# A minibinder against a DUF3368 domain-containing protein

The starting design is an 83-residue minibinder that lays its first and third helices against the target, a DUF3368 domain-containing protein from Cyanobacteriota. All structures and effects on binding here are computed predictions, not measurements.

Target sequence: MIVVSDTSPLGSLALVDHVGLLQKIYSTVIIPEIVADELAAAQETRIQQLLTLEWIQVQPLSNITVAETLQQARRLDPGEAHAIVLAIQIKADELLIDERLGRREAKRYGLPVVGLLGVLLIAKQRTLIPKVQPIMDALVNQAGFRVSPQLYQRVLALSQEA

Starting design: DNSFYGPGGFFSKEDRELLKDVFSRMAKSALEETKSEKAKERLRSLKEEGKEKFKNGEDEEAFQVFKEFLKFARKVEEEEAQQ

Predicted structure:
Amino acid sequence: MIVVSDTSPLGSLALVDHVGLLQKIYSTVIIPEIVADELAAAQETRIQQLLTLEWIQVQPLSNITVAETLQQARRLDPGEAHAIVLAIQIKADELLIDERLGRREAKRYGLPVVGLLGVLLIAKQRTLIPKVQPIMDALVNQAGFRVSPQLYQRVLALSQEA
Amino acid sequence: DNSFYGPGGFFSKEDRELLKDVFSRMAKSALEETKSEKAKERLRSLKEEGKEKFKNGEDEEAFQVFKEFLKFARKVEEEEAQQ
């Protein structure tokens, strides 16, 4: 399974000390160079340290200009545009991307998108975590992750924790 | 010697295939979402022009058509969102 990730999902999981779930689910996560640069520039040491993980692999785009053109034309964040184009380049099976605009754009291009809450549901289903709720609460409280009350309750119902 | 330094701006085979794939996905999405038949005809024309440039090995020209496609598609999307 080939998975490409944007910056935000990795940073958020690092802030709650659960980035290891991605290794258990996907084995390897691939990021474009600009996402690696964004992680390296983060103030938080736990985010910077993601680059020491051998299972987070940096892969260059064959042509950055294609990604930059898409970024400008679709008003995407740089990490999002580069992750989308890299996912196309390497024929990724999933794209881990959490921002609304980036997710919408990726879906338009036929890319299978997964978000952070989807990762938690997969982890629960695979018995990698006993409960989704404590990690979702940590994401909200410690990583600034936003989830509506309706989505919060939907996730708990899907994970059978309501 | 220009041949020694390689041609500036040339696309590798991998670059060409990437651009073709990105363009194809963008065109499919834009044609499915666009309502105006006049706008669709322009999008199809640009898509076909891009395909012809790729076929002829005119990769940099194909990239310029791609940029024109994106600009027009965004304009149409914005106009139709206001209706």

On the binder's first helix, Asp15 hydrogen-bonds to a target loop, while Leu18, Leu19, Val22, Arg25 and Met26 cover a largely nonpolar patch that includes target Val66, Val85, Ile88 and Tyr109. The third helix runs past target Thr65, Thr69 and Ala73. At the far end, binder Glu33 and Glu77 form salt bridges with target arginines. Both chains have a Leu70 and an Arg74. This design serves as the current lead until a variant outranks it.

1. Is the variant with L18R, D21N, K67P and E77D predicted to bind worse than the current lead? Binder Leu18 rests on target Val85 and Gln89, Asp21 on Ile88 and Lys67 on Thr69, while Glu77 pairs with target Arg74 and Arg108. Yes, it is predicted to be far worse, and no reliable complex emerges. A proline within a helix and a charge on a nonpolar patch are both plausible causes.

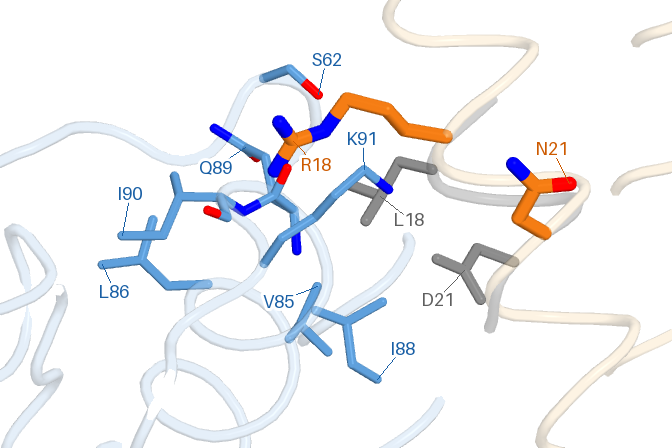
L18R and D21N near target Val85, Ile88 and Gln89, with the variant laid onto the earlier pose, old side chains in gray, new ones in orange and target residues in blue. Each close-up shows one of several predicted models, with close polar atoms joined by dashes; the text counts only contacts that most of the models share.

2. Would you agree that F63Q with E77D makes a better predicted binder? Binder Phe63 lies against target Thr65 and Thr69, and Glu77 bridges to target Arg74 and Arg108. The prediction disagrees: binding is worse. Gln63 keeps only Thr65, Asp77 keeps only Arg74, and binder Asp15 loses its hydrogen bonds to target Ser62 and Asn63. Reduced packing and shorter reach may both contribute.

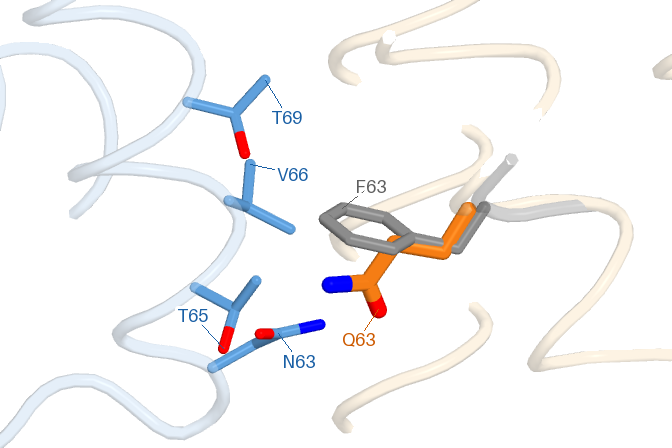
F63Q beside target Thr65 and Thr69.

3. Does D21S improve predicted binding? Binder Asp21, on the first helix, leans on target Ile88. No, the mutation is roughly neutral and is not kept. Serine only grazes Ile88, and binder Asp15 loses its hydrogen bond to target Asn63, which suggests that neither contact is decisive.

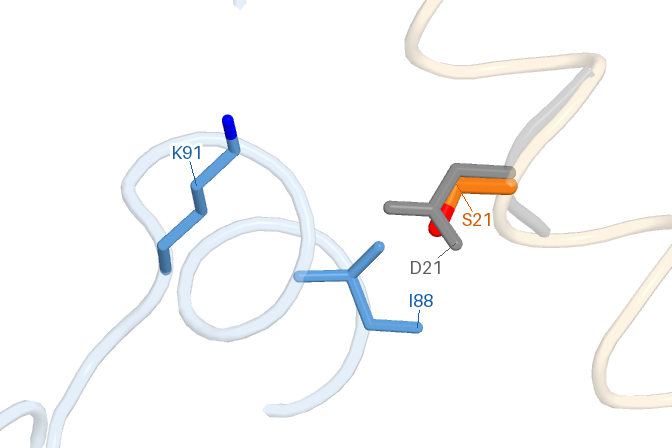
D21S beside target Ile88 and Lys91.

4. Do L18N and V22Y together weaken predicted binding? Binder Leu18 covers target Val85 and Gln89, and Val22 sits against target Val66 and Ile88. Yes, by a wide margin, and the binder cannot be placed with confidence. Asparagine is a polar substitute for leucine, and tyrosine may be too bulky for the valine's space, so either could spoil the fit.

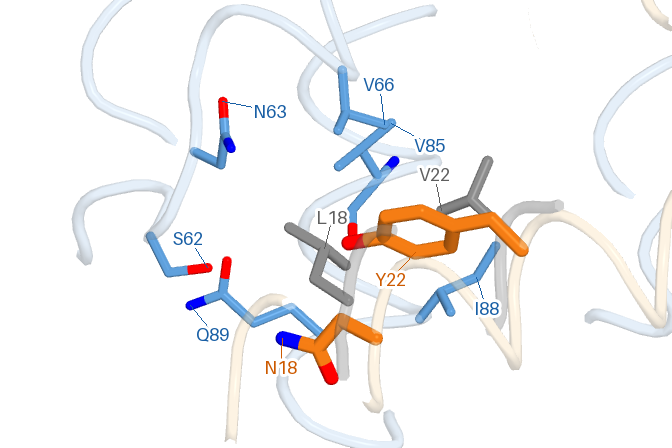
V22Y and L18N near target Val66, Val85, Ile88 and Gln89.

5. Is it fair to expect better binding from L18N with M26W? Binder Leu18 touches target Val85 and Gln89, while Met26 reaches target Leu70, Arg74 and Tyr109. No, predicted binding is far worse, with no dependable pose. The recurrence of L18N casts suspicion on it, but a rigid tryptophan replacing a flexible methionine could also be responsible.

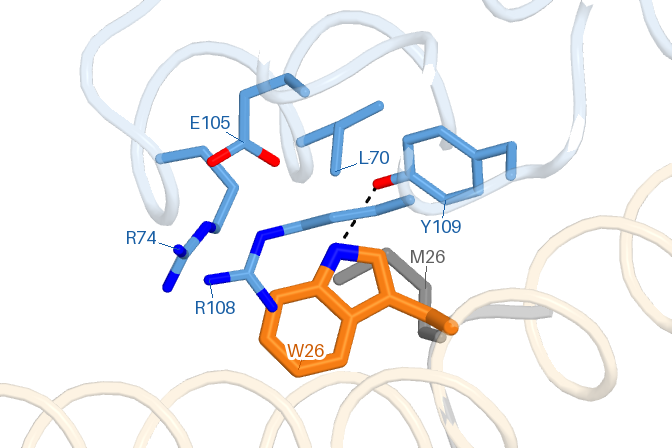
M26W near target Leu70, Arg74 and Tyr109.

6. Do E14D, D15E, F63Y and F66L improve predicted binding? Binder Glu14 brushes target Ser62, and Asp15 hydrogen-bonds to Ser62 and Asn63. Both phenylalanines rest on target Thr69, with Phe63 also on Thr65. No, the set makes it worse. Asp14 and Glu15 form backbone hydrogen bonds with the same target loop, Tyr63 hydrogen-bonds to Thr69, and binder Glu78 gains a salt bridge to target Arg75. However, binder Leu66, Lys67 and Leu70 no longer lie against Thr69. The new polar contacts may not repay the lost packing.

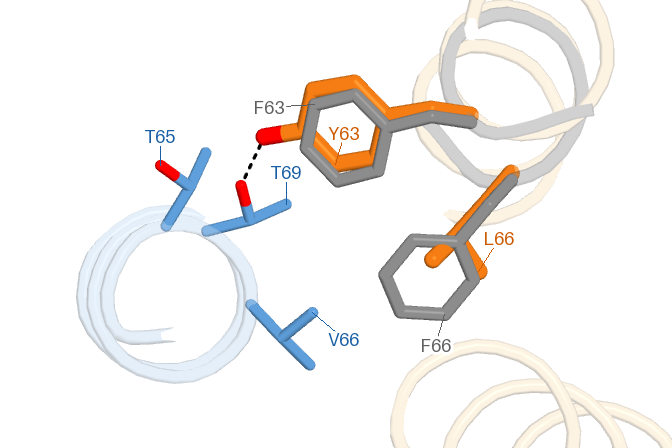
F63Y and F66L beside target Thr65, Val66 and Thr69.

7. Is the variant with E14K, D21M, V22A and F66Q expected to bind worse than the current lead? Binder Glu14 skims target Ser62, Asp21 touches Ile88, Val22 touches Val66 and Ile88, and Phe66 touches Thr69. Yes, it is predicted to be far worse, and its placement is uncertain. Losing nonpolar surface at binder positions 22 and 66 is a reasonable explanation, though neither mutation is tested alone.

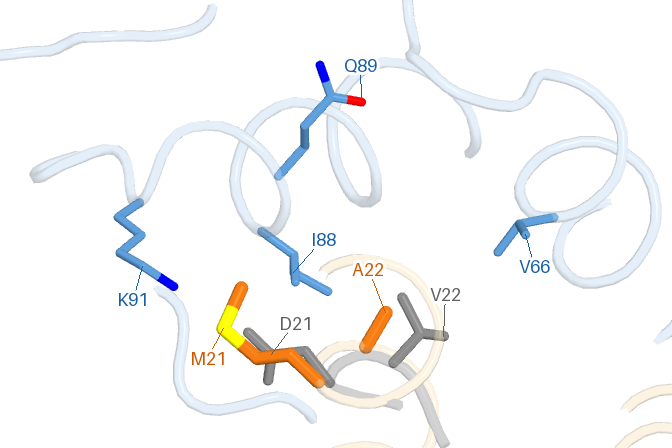
D21M and V22A near target Val66 and Ile88, with the variant laid onto the earlier pose.

8. Would you agree that D15Y, D21E, R25A and E77K should give a better binder? Binder Asp15 bonds to target Ser62 and Asn63, and Asp21 touches Ile88. Binder Arg25 lies across target Ile88 and Tyr109, hydrogen-bonding to the latter's backbone, while Glu77 pairs with target Arg74 and Arg108. The prediction disagrees: binding is far worse, with no trustworthy pose. Alanine cannot supply the arginine's contacts, and a lysine facing target arginines is probably repelled.

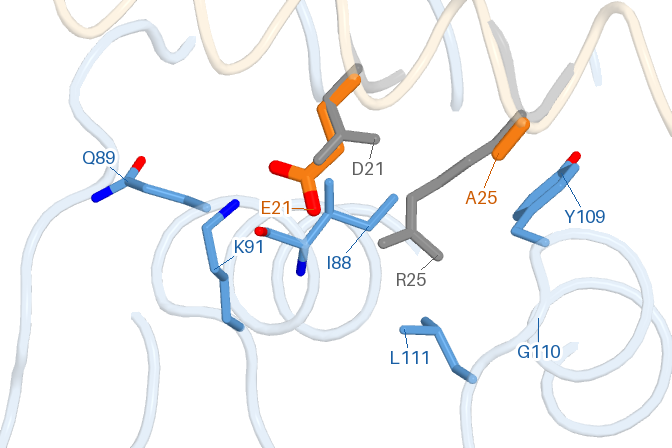
R25A and D21E near target Ile88 and Tyr109, with the variant laid onto the earlier pose.

9. Does E78D improve predicted binding? Binder Glu78, late in the third helix, has no lasting contact with the target. Yes, it does, and this variant becomes the current lead. Asp78 just reaches target Arg75. An acid suits that positive neighborhood, but glutamate carries the same charge, and so faint a contact does not explain the gain.

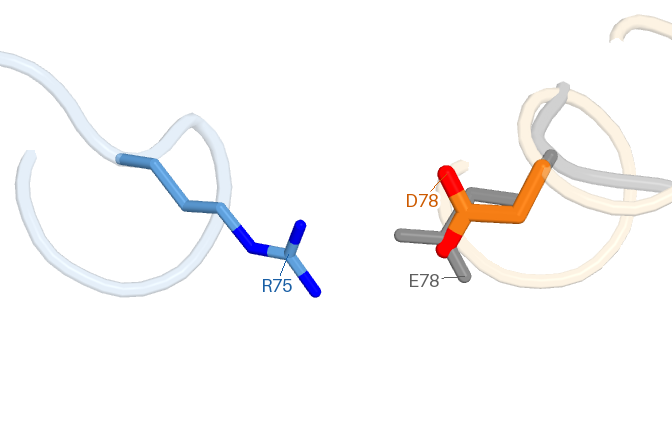
E78D beside target Arg75.

10. Do E14Y, M26L, E33D and E77Q leave predicted binding worse than the current lead's? Binder Glu14 grazes target Ser62, and Met26 contacts target Leu70, Arg74 and Tyr109. Binder Glu33 pairs with target Arg108, and Glu77 with target Arg74 and Arg108. Yes, it is far worse, and no convincing complex forms. Shortening one acid and neutralizing another may undo the salt bridges, although the other mutations could share the blame.

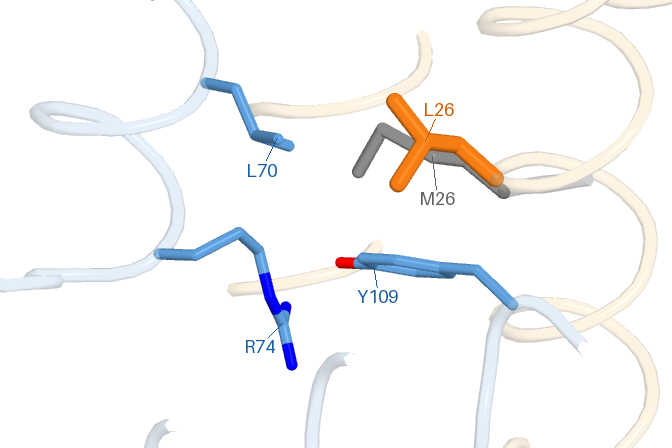
M26L near target Leu70, Arg74 and Tyr109, with the variant laid onto the earlier pose.

11. Is it fair to expect better binding from L70E? Binder Leu70 sits on target Thr69 and Ala73. No, predicted binding is far worse. Glu70 keeps Ala73 and gains a salt bridge with target Arg74, but it leaves Thr69, and binder Met26 loses target Leu70 and Arg74. Nonpolar packing appears to be worth more here than an added charge pair.

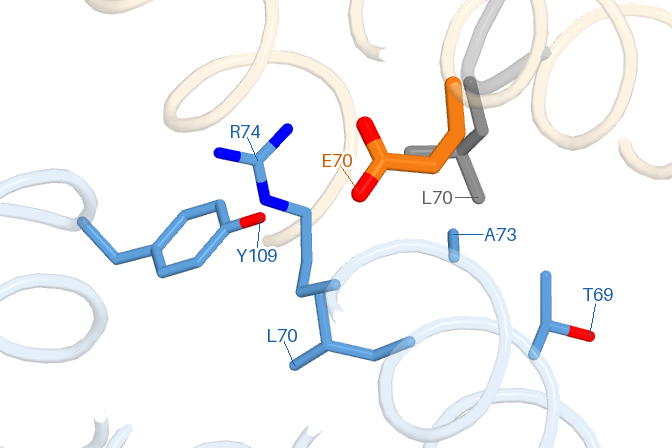
L70E among target Thr69, Leu70, Ala73 and Arg74.

12. Do V22L and R74Q improve predicted binding? Binder Val22 contacts target Val66 and Ile88, while binder Arg74 lies against target Arg75, which is also positive. Yes, and both mutations join E78D in the current lead. Gln74 stays against Arg75 and hydrogen-bonds to target Arg74. Leu22 only skims the valine's partners, and binder Phe66 leaves target Thr69. Relief of charge repulsion is a plausible reason, but the two mutations' effects cannot be separated.

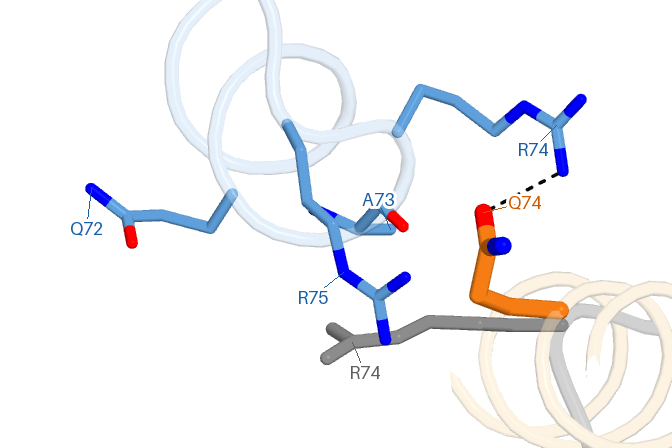
R74Q beside target Ala73, Arg74 and Arg75.

13. Is the E77D variant predicted to bind worse than the current lead? Binder Glu77 forms salt bridges with target Arg74 and Arg108. No, it is about equivalent, so the lead stands. Asp77 keeps those bridges, and binder Leu70 gains contact with target Arg74. Either acid seems to serve in this setting.

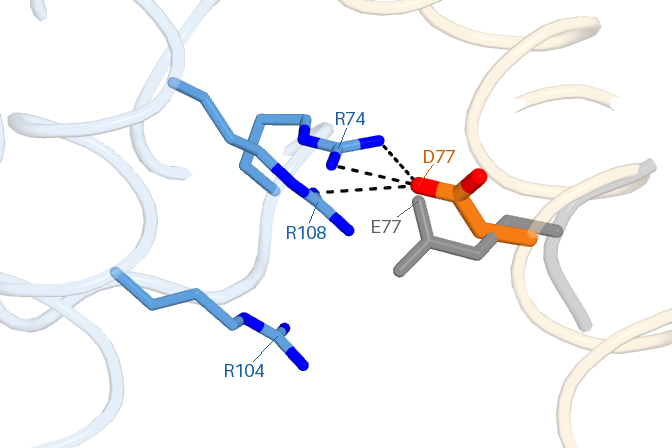
E77D near target Arg74, Arg104 and Arg108.

14. Would you agree that N2K makes a better predicted binder? Binder Asn2 lies in the opening loop, with no stable target contact. The prediction puts the two designs about equal, and the mutation is dropped. Lys2 finds no steady partner either, which probably explains the indifference.

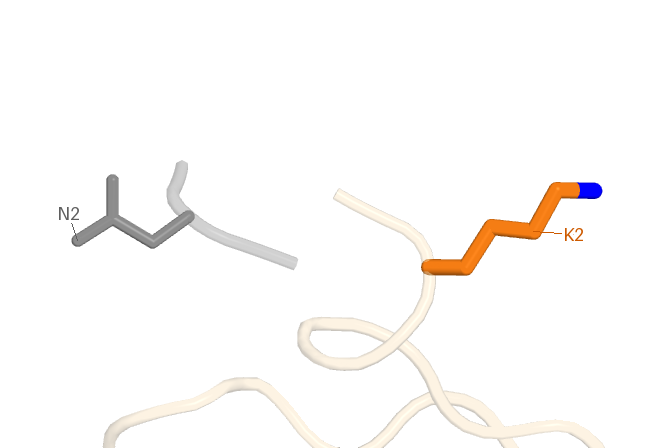
N2K, with the old binder laid onto the new pose and no target residue close enough to draw.

15. Does E14A improve predicted binding? Binder Glu14 lightly touches target Ser62. No, it is roughly neutral, and the lead is unchanged. Ala14 touches Ser62 just as lightly, and binder Asp15 settles against that serine. The glutamate side chain apparently contributes little.

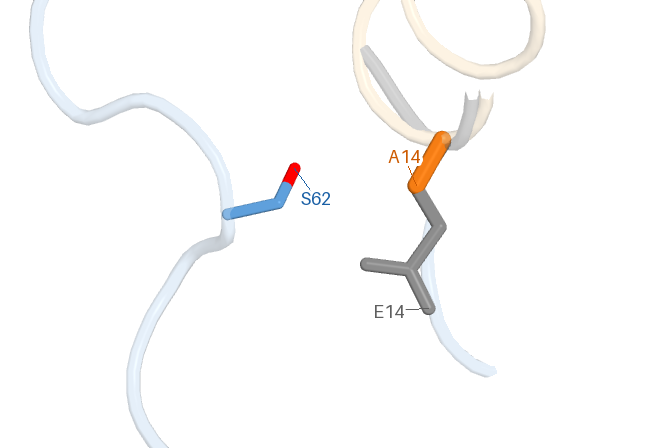
E14A beside target Ser62.

16. Is the variant with M26G, S29G, A73L and E77D expected to bind worse than the current lead? Binder Met26 now rests on target Leu70 and Tyr109, and Ser29 on target Arg108. Binder Ala73 has no steady target contact, and Glu77 pairs with target Arg74 and Arg108. No, it is predicted to bind better, and all four mutations enter the current lead. The glycines hardly touch the target, but Leu73 lies against target Arg74 and Arg108, and Asp77 bridges to these and to Arg104. Binder Glu33 also pairs with Arg104, while binder Leu22 gains target Tyr109 and binder Leu70 gains target Arg74. Smaller residues on the first helix may make room for the leucine and let the acids reach the arginines more fully, though no single mutation can be credited.

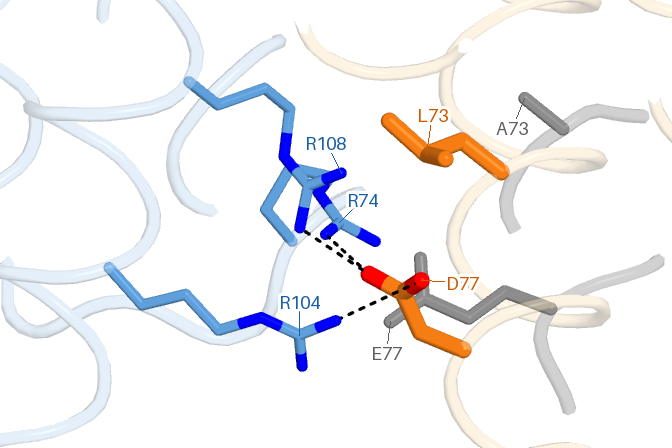
E77D and A73L near target Arg74, Arg104 and Arg108.

17. Is it fair to expect better binding from F4L? Binder Phe4 sits in the opening loop and makes no persistent target contact. No, predicted binding is about equal, so the lead stays. Leu4 likewise has no steady partner on the target, suggesting that this position matters little to the interface.

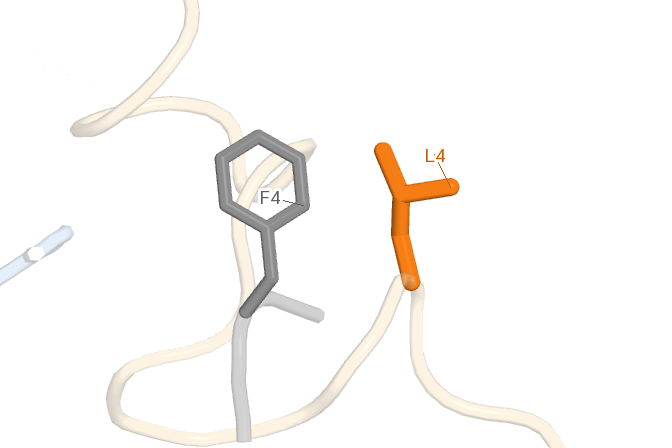
F4L, with the old binder laid onto the new pose and no target residue close enough to draw.

The best design overall comes from trial 16 and carries V22L, M26G, S29G, A73L, R74Q, E77D and E78D. It is predicted to bind far better than the starting design, and its interface is modelled with confidence.

Final design: DNSFYGPGGFFSKEDRELLKDLFSRGAKGALEETKSEKAKERLRSLKEEGKEKFKNGEDEEAFQVFKEFLKFLQKVDDEEAQQ

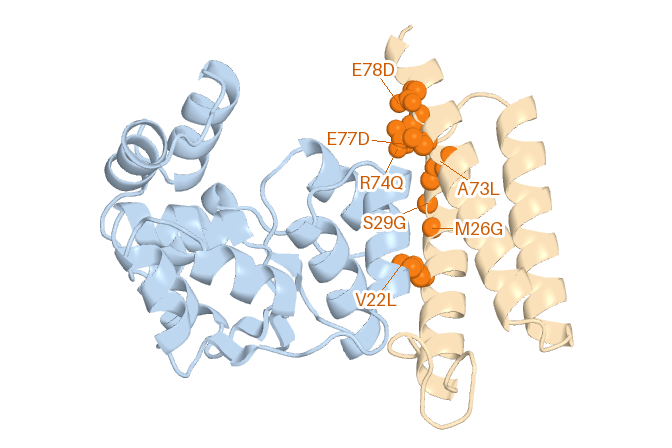
The whole final complex, with the target in pale blue, the binder in pale orange and side chains that differ from the start as orange spheres.

The predictions favor a binder that covers the target's nonpolar patches and meets its arginines with acids. On the first helix, this means nonpolar Leu18 against target Val85, Ile88 and Gln89, and Leu22 against target Tyr109. The long binder Arg25 adds packing and a hydrogen bond to the Tyr109 backbone, while Asp15 bonds to target Ser62 and Asn63. On the third helix, aromatic Phe63 covers target Thr65 and Thr69, with Lys67 alongside. Binder Leu70, the position with the clearest evidence from a single mutation, lies across target Thr69, Leu70, Ala73 and Arg74.

Around target Arg74, Arg75, Arg104 and Arg108, the favored binder has acids at positions 33, 77 and 78 and a neutral hydrogen-bonding side chain at 74. It also has leucine at 73, favored in combination with glycines at 26 and 29. Binder positions 2, 4, 14 and 21 tolerate the single mutations tried.

The predictions argue most directly against an acid at binder position 70, even when it gains a salt bridge. Less certainly, since these mutations come in groups, they disfavor polar residues at 18, tyrosine or alanine at 22, loss of Arg25, proline within the third helix, and removal or reversal of the negative charge at 77.